The starting design was a nanobody (VHH) modelled against a cytochrome c from Hyphomicrobiales.

Target sequence: MRRFLLSLSTLAIIAGVAHAGPVEDREALMKERGRLMGELGKMAKGEVAFDAAATLAALQTLQANAEKGLDVDGLWPAGSQGDTEASPKIWEDNAGFKAESEKYKSVVDAAVASAPADVAGLQAAMGSMGQECAACHQTYRVKK

Starting nanobody: EVQLVESGGGLVQAGGSLRLSCVASGITVDDSFLAWYRQPPGNERDWVATILGTYIDYADSVKGRFTVSRDNAKNTLYLQMNSLEPEDTATYYCWDFWNFIWGQGTLVTVSS

Folding the sequences together gives this model.
Amino acid sequence: MRRFLLSLSTLAIIAGVAHAGPVEDREALMKERGRLMGELGKMAKGEVAFDAAATLAALQTLQANAEKGLDVDGLWPAGSQGDTEASPKIWEDNAGFKAESEKYKSVVDAAVASAPADVAGLQAAMGSMGQECAACHQTYRVKK
Amino acid sequence: EVQLVESGGGLVQAGGSLRLSCVASGITVDDSFLAWYRQPPGNERDWVATILGTYIDYADSVKGRFTVSRDNAKNTLYLQMNSLEPEDTATYYCWDFWNFIWGQGTLVTVSS
Repeated sequence: MRRFLLSLSTLAIIAGVAHAGPVEDREALMKERGRLMGELGKMAKGEVAFDAAATLAALQTLQANAEKGLDVDGLWPAGSQGDTEASPKIWEDNAGFKAESEKYKSVVDAAVASAPADVAGLQAAMGSMGQECAACHQTYRVKK
Repeated sequence: EVQLVESGGGLVQAGGSLRLSCVASGITVDDSFLAWYRQPPGNERDWVATILGTYIDYADSVKGRFTVSRDNAKNTLYLQMNSLEPEDTATYYCWDFWNFIWGQGTLVTVSS
């Protein structure tokens, strides 16, 4: 008697690397900025003791984040507005949006170069960056 | 709930002075990241001044004429405006960078 053993072939599901689309990528960059500004803000407010090494590390992470943000075409491709907080002005004035992104990068670069050594230095760096955050959001963000 | 309430606007002649107030609730002005903006009639909001701790900065157009200060006991941000010009006519807003909150604004009219 030949017993036919049906072996269940294990279907190897190749889990392809699921990567985020442009909307998820730019939202992740903005969430990271908000978190890092909040972290620095706790030191600037005196809720957490000032730490020069932690300050510089957070500023350098913001700098890398700002560098990634310069890929406007990759993060904000035409047709990617959807139902998000992105203003249509980003695409209507794409050159202006790119210029604001470069200005923000420049301000963050200066903050890193200042290497804040005390709370007053941190507050000055945050003032400059925060002004650029507000300027960009006033023009290119709608609150849902 | 965070609220900012501006007051002190009004009609003033060129060369005059005015002090605006921004009374805060739900935050403490001493450890807040605040600014003054203004919106001239028919125009966009323009940055005027920023304060965070000891950091204070001004737009070039108002530097030397306007002074930001705060009174922590009254939880109030001030804008002292001296040597007012007709070009300073605008609705003035207080802004909180941490909470992304505007006040309702106070109108300043500078007549020639």

All structures and binding effects described here came from computation rather than experiment. Residues are numbered sequentially along each chain, not by an antibody scheme.

The nanobody sat against a largely helical surface. Phe33 in its CDR1 loop covered the target's Met126, Gly127 and Gly130, while Leu52, Thr54 and Tyr55 in CDR2 gathered around target Gln123. In CDR3, Phe97 lay against target Gly130, Gln131 and Ala134, Trp98 spanned target Gly41 and Met126, and Phe100 reached target His137. The framework contributed too, with Trp47 resting on target Gln131 and Arg45 making a backbone hydrogen bond to target Gln138. This design was the first baseline, the running best against which each trial was compared.

## Trial 1: Thr50Tyr

In CDR2, Thr50, which only grazed target Gln131, became tyrosine. The variant ranked about level with the baseline and was not kept. The new ring lay against target Gly127, but Tyr55 lost its contact there and Thr54 lost its hydrogen bond to target Gln123. Gains and losses may have cancelled.

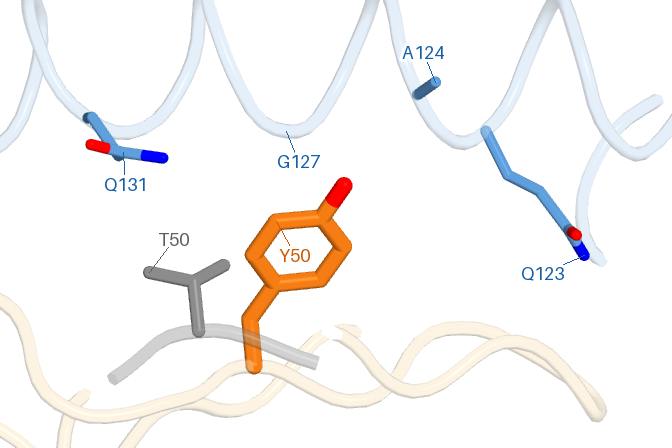
Thr50Tyr, with the old side chain in gray, the new one in orange, and target Gln123, Ala124, Gly127 and Gln131 in blue. Only one of the repeated predictions is pictured each time, with dashes for its possible hydrogen bonds; the discussion ignores those that don't recur across predictions.

## Trial 2: Leu52Thr and Gly53Thr

Two CDR2 neighbours became threonine: Leu52, which leaned on target Gln123, and Gly53, which just brushed it. Predicted affinity was lower, so the baseline stood. No reliable pose emerged, leaving it unclear whether shortening the leucine or enlarging the glycine mattered more.

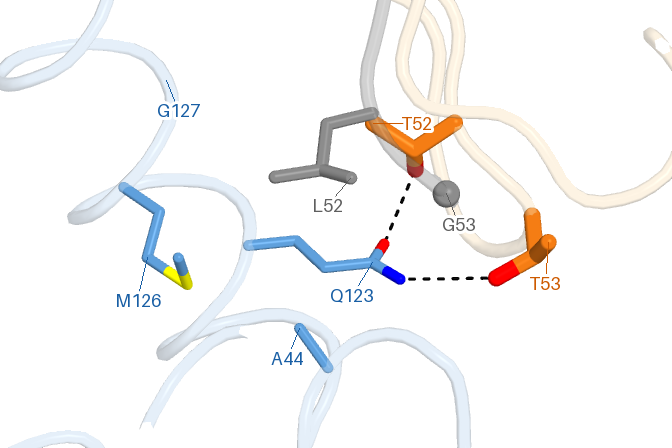
Leu52Thr and Gly53Thr near target Ala44, Gln123, Met126 and Gly127.

## Trial 3: Trp98Arg

Arginine replaced Trp98, the CDR3 residue lying across target Gly41 and Met126. The variant scored below the baseline and was dropped. Its position on the target was uncertain, but a flexible, charged side chain is probably a poor substitute for a broad ring on such a nonpolar patch.

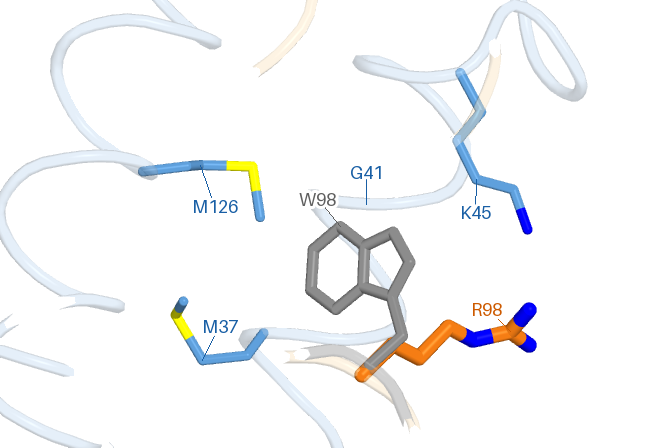
Trp98Arg laid onto the baseline pose, with target Met37, Gly41, Lys45 and Met126.

## Trial 4: Phe33Met and Thr54Ile

These edits changed Phe33, which covered target Met126, Gly127 and Gly130, and Thr54, whose backbone hydrogen-bonded to target Gln123. Together they were predicted to diminish binding, and neither was kept. The variant could not be placed with confidence. Glycines leave a flat stretch on a helix that suits an aromatic ring, so losing the phenylalanine may have hurt, although the isoleucine could equally have been responsible.

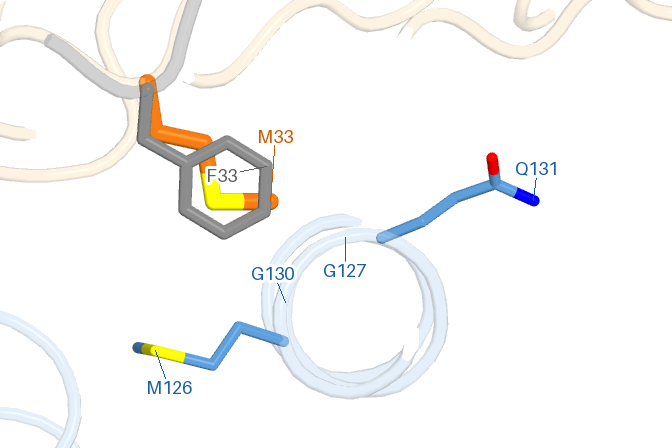
Phe33Met beside target Met126, Gly127, Gly130 and Gln131.

## Trial 5: Asp31Tyr

Asp31 in CDR1, in glancing contact with target Lys45, was changed to tyrosine. Predicted affinity was essentially unchanged, and the aspartate stayed. The tyrosine rested against the lysine, showing that a fuller contact need not improve a design.

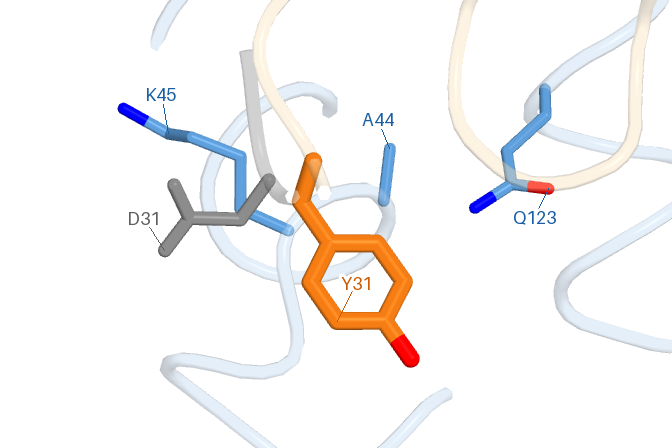
Asp31Tyr with target Ala44, Lys45 and Gln123.

## Trial 6: Leu52His and Gly53Asp

Histidine replaced Leu52 and aspartate replaced Gly53, both beside target Gln123. The pair ranked lower and was set aside. There was no dependable pose to inspect, but placing polar groups where they must shed water could have been costly at either position.

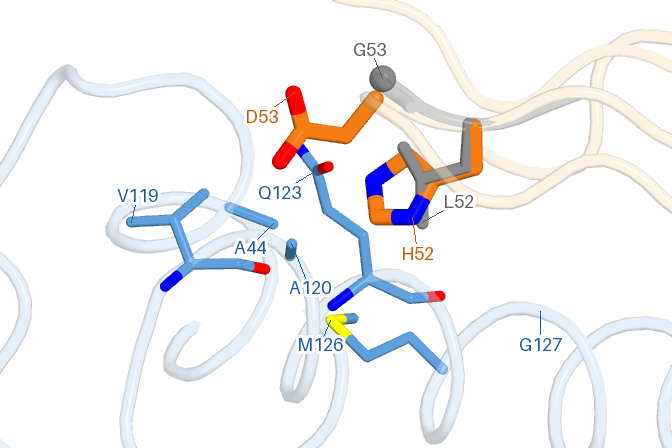
Leu52His and Gly53Asp laid onto the baseline pose, with target residues including Ala44, Gln123 and Met126.

## Trial 7: Gly53Asp

Here Gly53, at the edge of target Gln123, became aspartate while Leu52 stayed in place. This variant also scored below the baseline and was discarded. Although it gave no trustworthy contacts, it showed that the aspartate was unfavorable without the histidine.

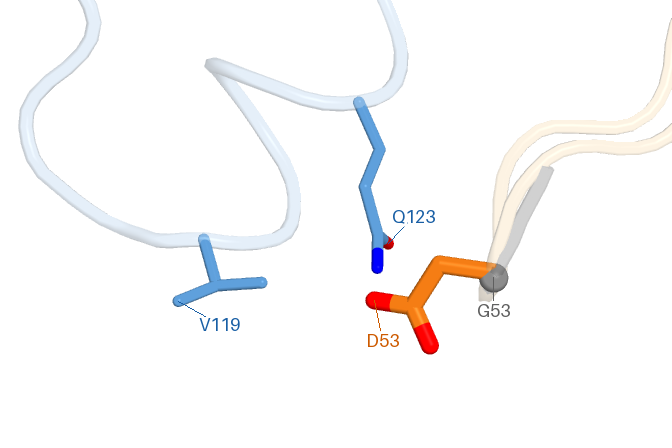
Gly53Asp laid onto the baseline pose, near target Val119 and Gln123.

## Trial 8: Gly53Tyr

The same glycine, lightly touching target Gln123, was exchanged for tyrosine. Predicted affinity was lower, and the glycine remained. The pose was again unresolved. Since an uncharged ring had now fared poorly as well as an acid, charge alone seemed an unlikely explanation.

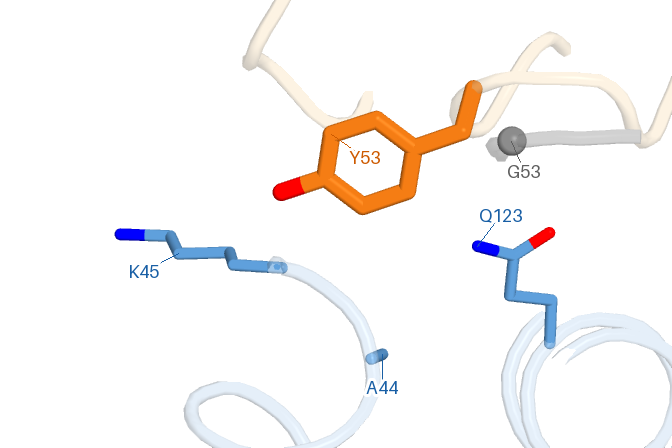
Gly53Tyr with target Ala44, Lys45 and Gln123.

## Trial 9: Phe33Leu and Gly53Arg

Leucine took the place of Phe33 over target Met126, Gly127 and Gly130, and arginine that of Gly53 beside target Gln123. The variant ranked lower and was not carried forward. No clear binding arrangement was found. Other replacements of Gly53 had been harmful by themselves, so this result said little about the leucine.

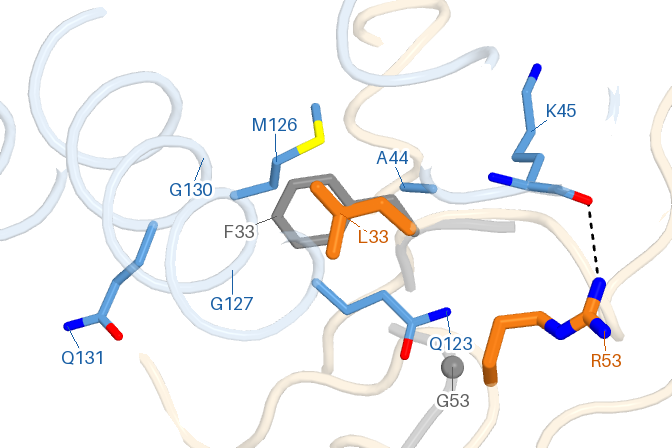
Phe33Leu and Gly53Arg, with target residues including Lys45, Gln123, Met126, Gly127 and Gly130.

## Trial 10: Asp31Asn

Asp31, which skimmed target Lys45, became its neutral counterpart, asparagine. The edit was predicted to boost binding, and the variant became the baseline.

Asn31 still made only marginal contact with the lysine. Elsewhere, Thr50 gained a hydrogen bond to target Gln131, and Trp102 met target Gln138 as Arg45 lost its bond to that residue. The local contacts did not explain the improvement, particularly as an acid near a lysine would ordinarily look favorable.

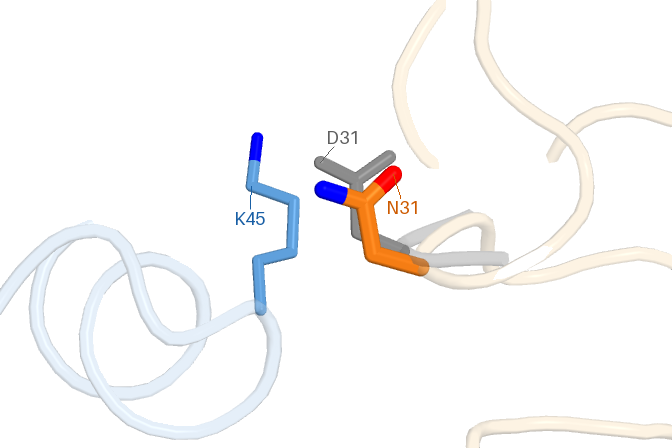
Asp31Asn next to target Lys45.

## Trial 11: Phe100Glu

Glutamate replaced Phe100 in CDR3. The ring had touched target His137 in the starting design but had no consistent partner in the current baseline. The variant scored above that baseline and took its place, carrying Asn31 along.

Glu100 formed a salt bridge with Arg141 in a target loop. The likely benefit was that an underused hydrophobic group gave way to a charge complementary to this basic part of the site.

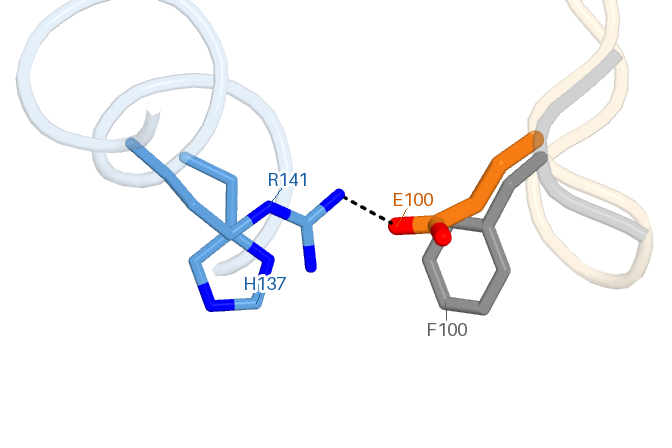
Phe100Glu with target His137 and Arg141.

## Trial 12: Thr50Tyr and Leu52Phe

Two CDR2 residues became aromatic: Thr50, now hydrogen-bonded to target Gln131, and Leu52, which rested against target Gln123 and Met126. Predicted affinity was higher, and both edits joined Asn31 and Glu100 in the baseline.

Tyr50 lay against target Gln131, while Phe52 kept the leucine's partners and extended to target Ala44 and Lys45. The nanobody's Tyr55 and Asp57 gained hydrogen bonds to target Gln131, and Trp98 reached target Met37, though some contacts disappeared, including that of Phe33 with target Met126. The larger ring at position 52 plausibly helped by bridging two helices. Still, Thr50Tyr had been neutral only in an earlier background, so neither edit could be given sole credit.

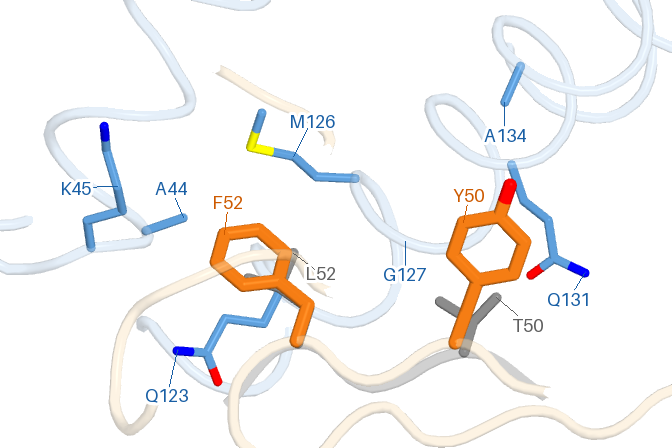
Thr50Tyr and Leu52Phe, with target residues including Ala44, Lys45, Gln123, Met126 and Gln131.

## Trial 13: Tyr50Gln

Tyr50, lying against target Gln131, was changed to glutamine. The design ranked lower, so the tyrosine was retained. Gln50 hydrogen-bonded to the backbone of target Gly127, but Tyr55 and Asp57 lost their bonds to target Gln131, as did Asn31 to the backbone of target Lys45. In this background the ring may have supported a wider polar network that the glutamine could not sustain.

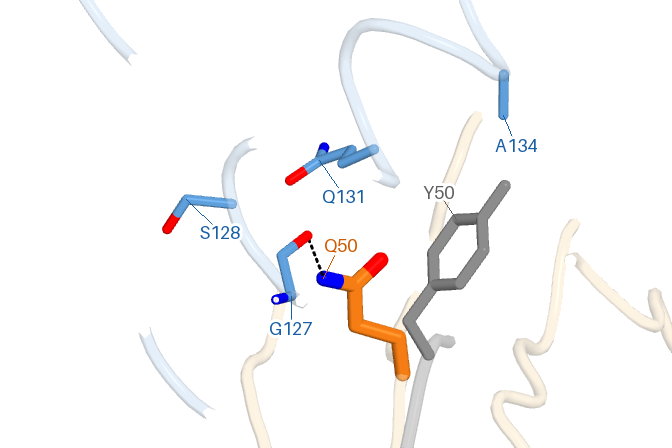
Tyr50Gln with target Gly127, Ser128, Gln131 and Ala134.

## Trial 14: Gly53Trp

Tryptophan was introduced at Gly53, which still made only faint contact with target Gln123. The variant scored far below the baseline and was rejected. It had no credible pose. Every replacement of this glycine, alone or paired, had ranked lower, suggesting that the loop either lacked room for a side chain or needed a backbone shape that glycine adopts most easily.

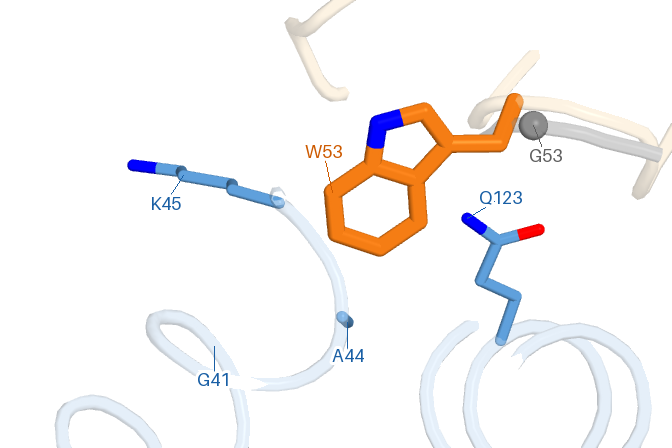
Gly53Trp near target Gly41, Ala44, Lys45 and Gln123.

## Trial 15: Asn31Leu and Phe52Leu

Leucine replaced both Asn31, which by now lay against target Lys45 and hydrogen-bonded to its backbone, and Phe52, which touched target Ala44, Lys45, Gln123 and Met126. Predicted affinity was much lower, and the baseline held.

Leu31, whose side chain cannot form hydrogen bonds, scarcely reached the lysine, and Leu52 kept only target Gln123 and Met126. Both edits thus withdrew contact from the helix bearing target Lys45, a plausible cause of the drop, though their shares could not be separated.

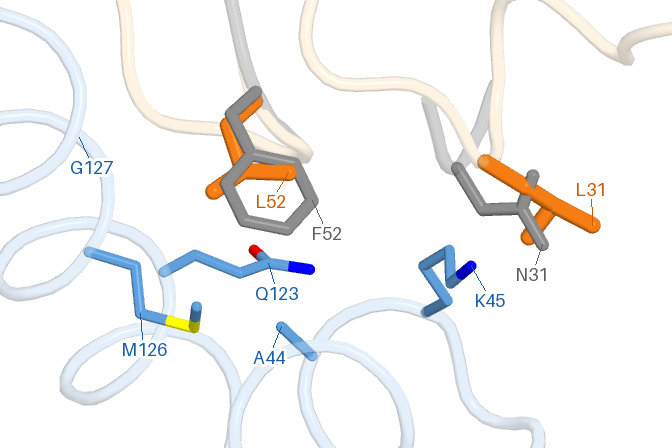
Asn31Leu and Phe52Leu with target Ala44, Lys45, Gln123, Met126 and Gly127.

## Trial 16: Thr54Gly

Thr54 in CDR2, bonded through its backbone to target Gln123, was trimmed to glycine. The edit was predicted to diminish binding sharply and was not adopted. The backbone bond survived, but nearby contacts shifted: Tyr50 engaged target Gly127 and Ser128, while Tyr55 and Asp57 lost their hydrogen bonds to target Gln131. A second glycine directly after Gly53 may have left the loop too flexible to hold those partners in place.

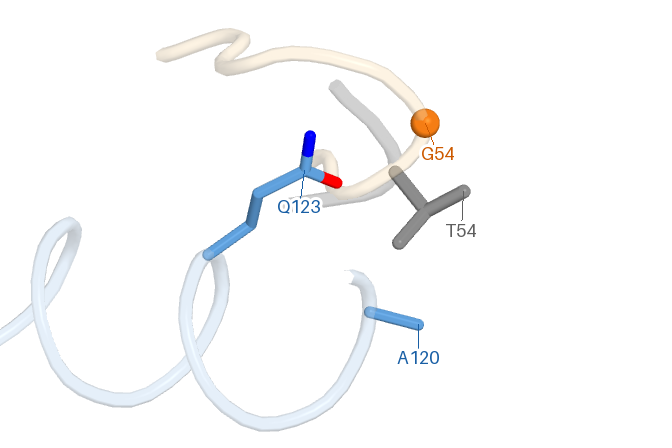
Thr54Gly beside target Ala120 and Gln123.

## Trial 17: Glu100Arg

This edit reversed the charge of Glu100, which in the current baseline formed salt bridges with target Arg141 and Lys143. The variant ranked far lower, and the glutamate stayed. Although no pose could be trusted, lost salt bridges and repulsion between positive charges offered a likely explanation.

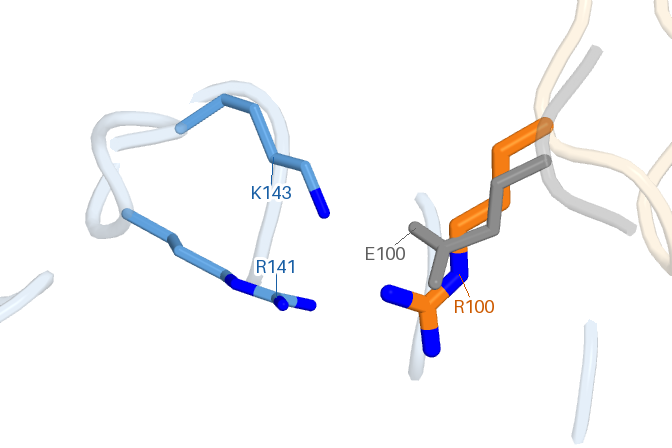
Glu100Arg with target Arg141 and Lys143.

## Trial 18: Phe97Leu

Phe97 in CDR3, now touching target Met37 and Gly130, became leucine. The variant scored below the baseline and was left behind. Leu97 still met target Gly130 but no longer Met37. Trp98 also lost contact with target Gly41, and Asn31 lost its bond to target Lys45. Hydrophobic character alone seemed insufficient here, probably because the ring's reach mattered.

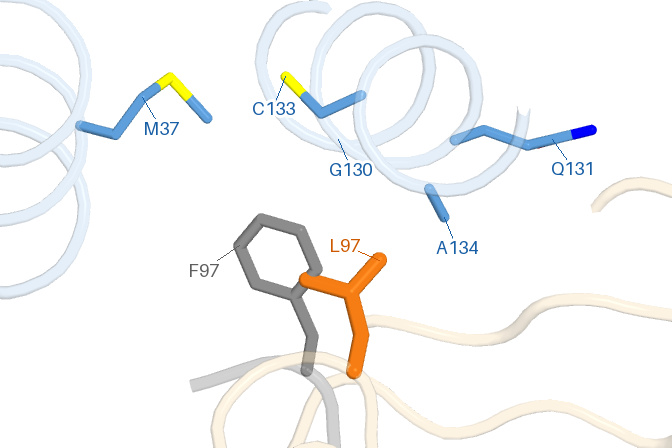
Phe97Leu with target Met37, Gly130, Gln131, Cys133 and Ala134.

## The resulting design

The best design was the one from trial 12, carrying Asp31Asn, Thr50Tyr, Leu52Phe and Phe100Glu. It ranked far higher than the starting nanobody, and its interface was predicted with confidence.

Final nanobody: EVQLVESGGGLVQAGGSLRLSCVASGITVDNSFLAWYRQPPGNERDWVAYIFGTYIDYADSVKGRFTVSRDNAKNTLYLQMNSLEPEDTATYYCWDFWNEIWGQGTLVTVSS

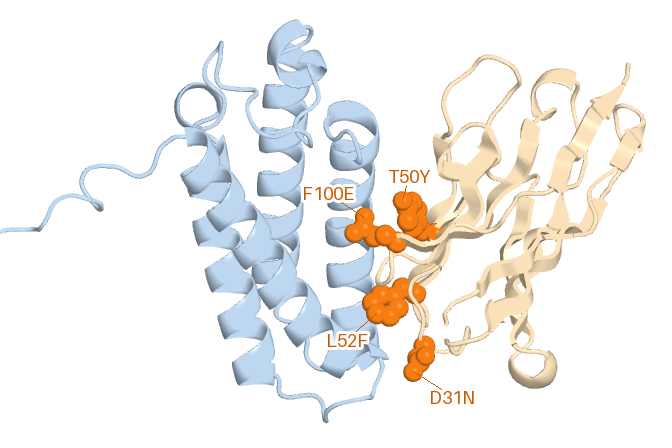
The whole final complex, with the target in pale blue, the nanobody in pale orange and the side chains that differ from the start as orange spheres.

Against this target, the predictions favored an aromatic centre with well-matched polar partners around it. The nanobody's Phe33, Phe52, Phe97 and Trp98 covered helical surfaces rich in glycine and methionine, with Phe52 extending to target Ala44 and Lys45. Target Gln131 was surrounded by the rings of Trp47 and Tyr50 and hydrogen-bonded by Tyr55 and Asp57. An acid was preferred at nanobody position 100, facing target Arg141 and Lys143, and asparagine at position 31, beside the backbone of target Lys45.

The predictions argued against a side chain at nanobody position 53, glycine at 54, arginine at 98 or 100, and exchanging the rings at 50 and 97 for glutamine and leucine, respectively. They also supported keeping phenylalanine at 33 and 52, though less directly, since those positions were only ever changed alongside another.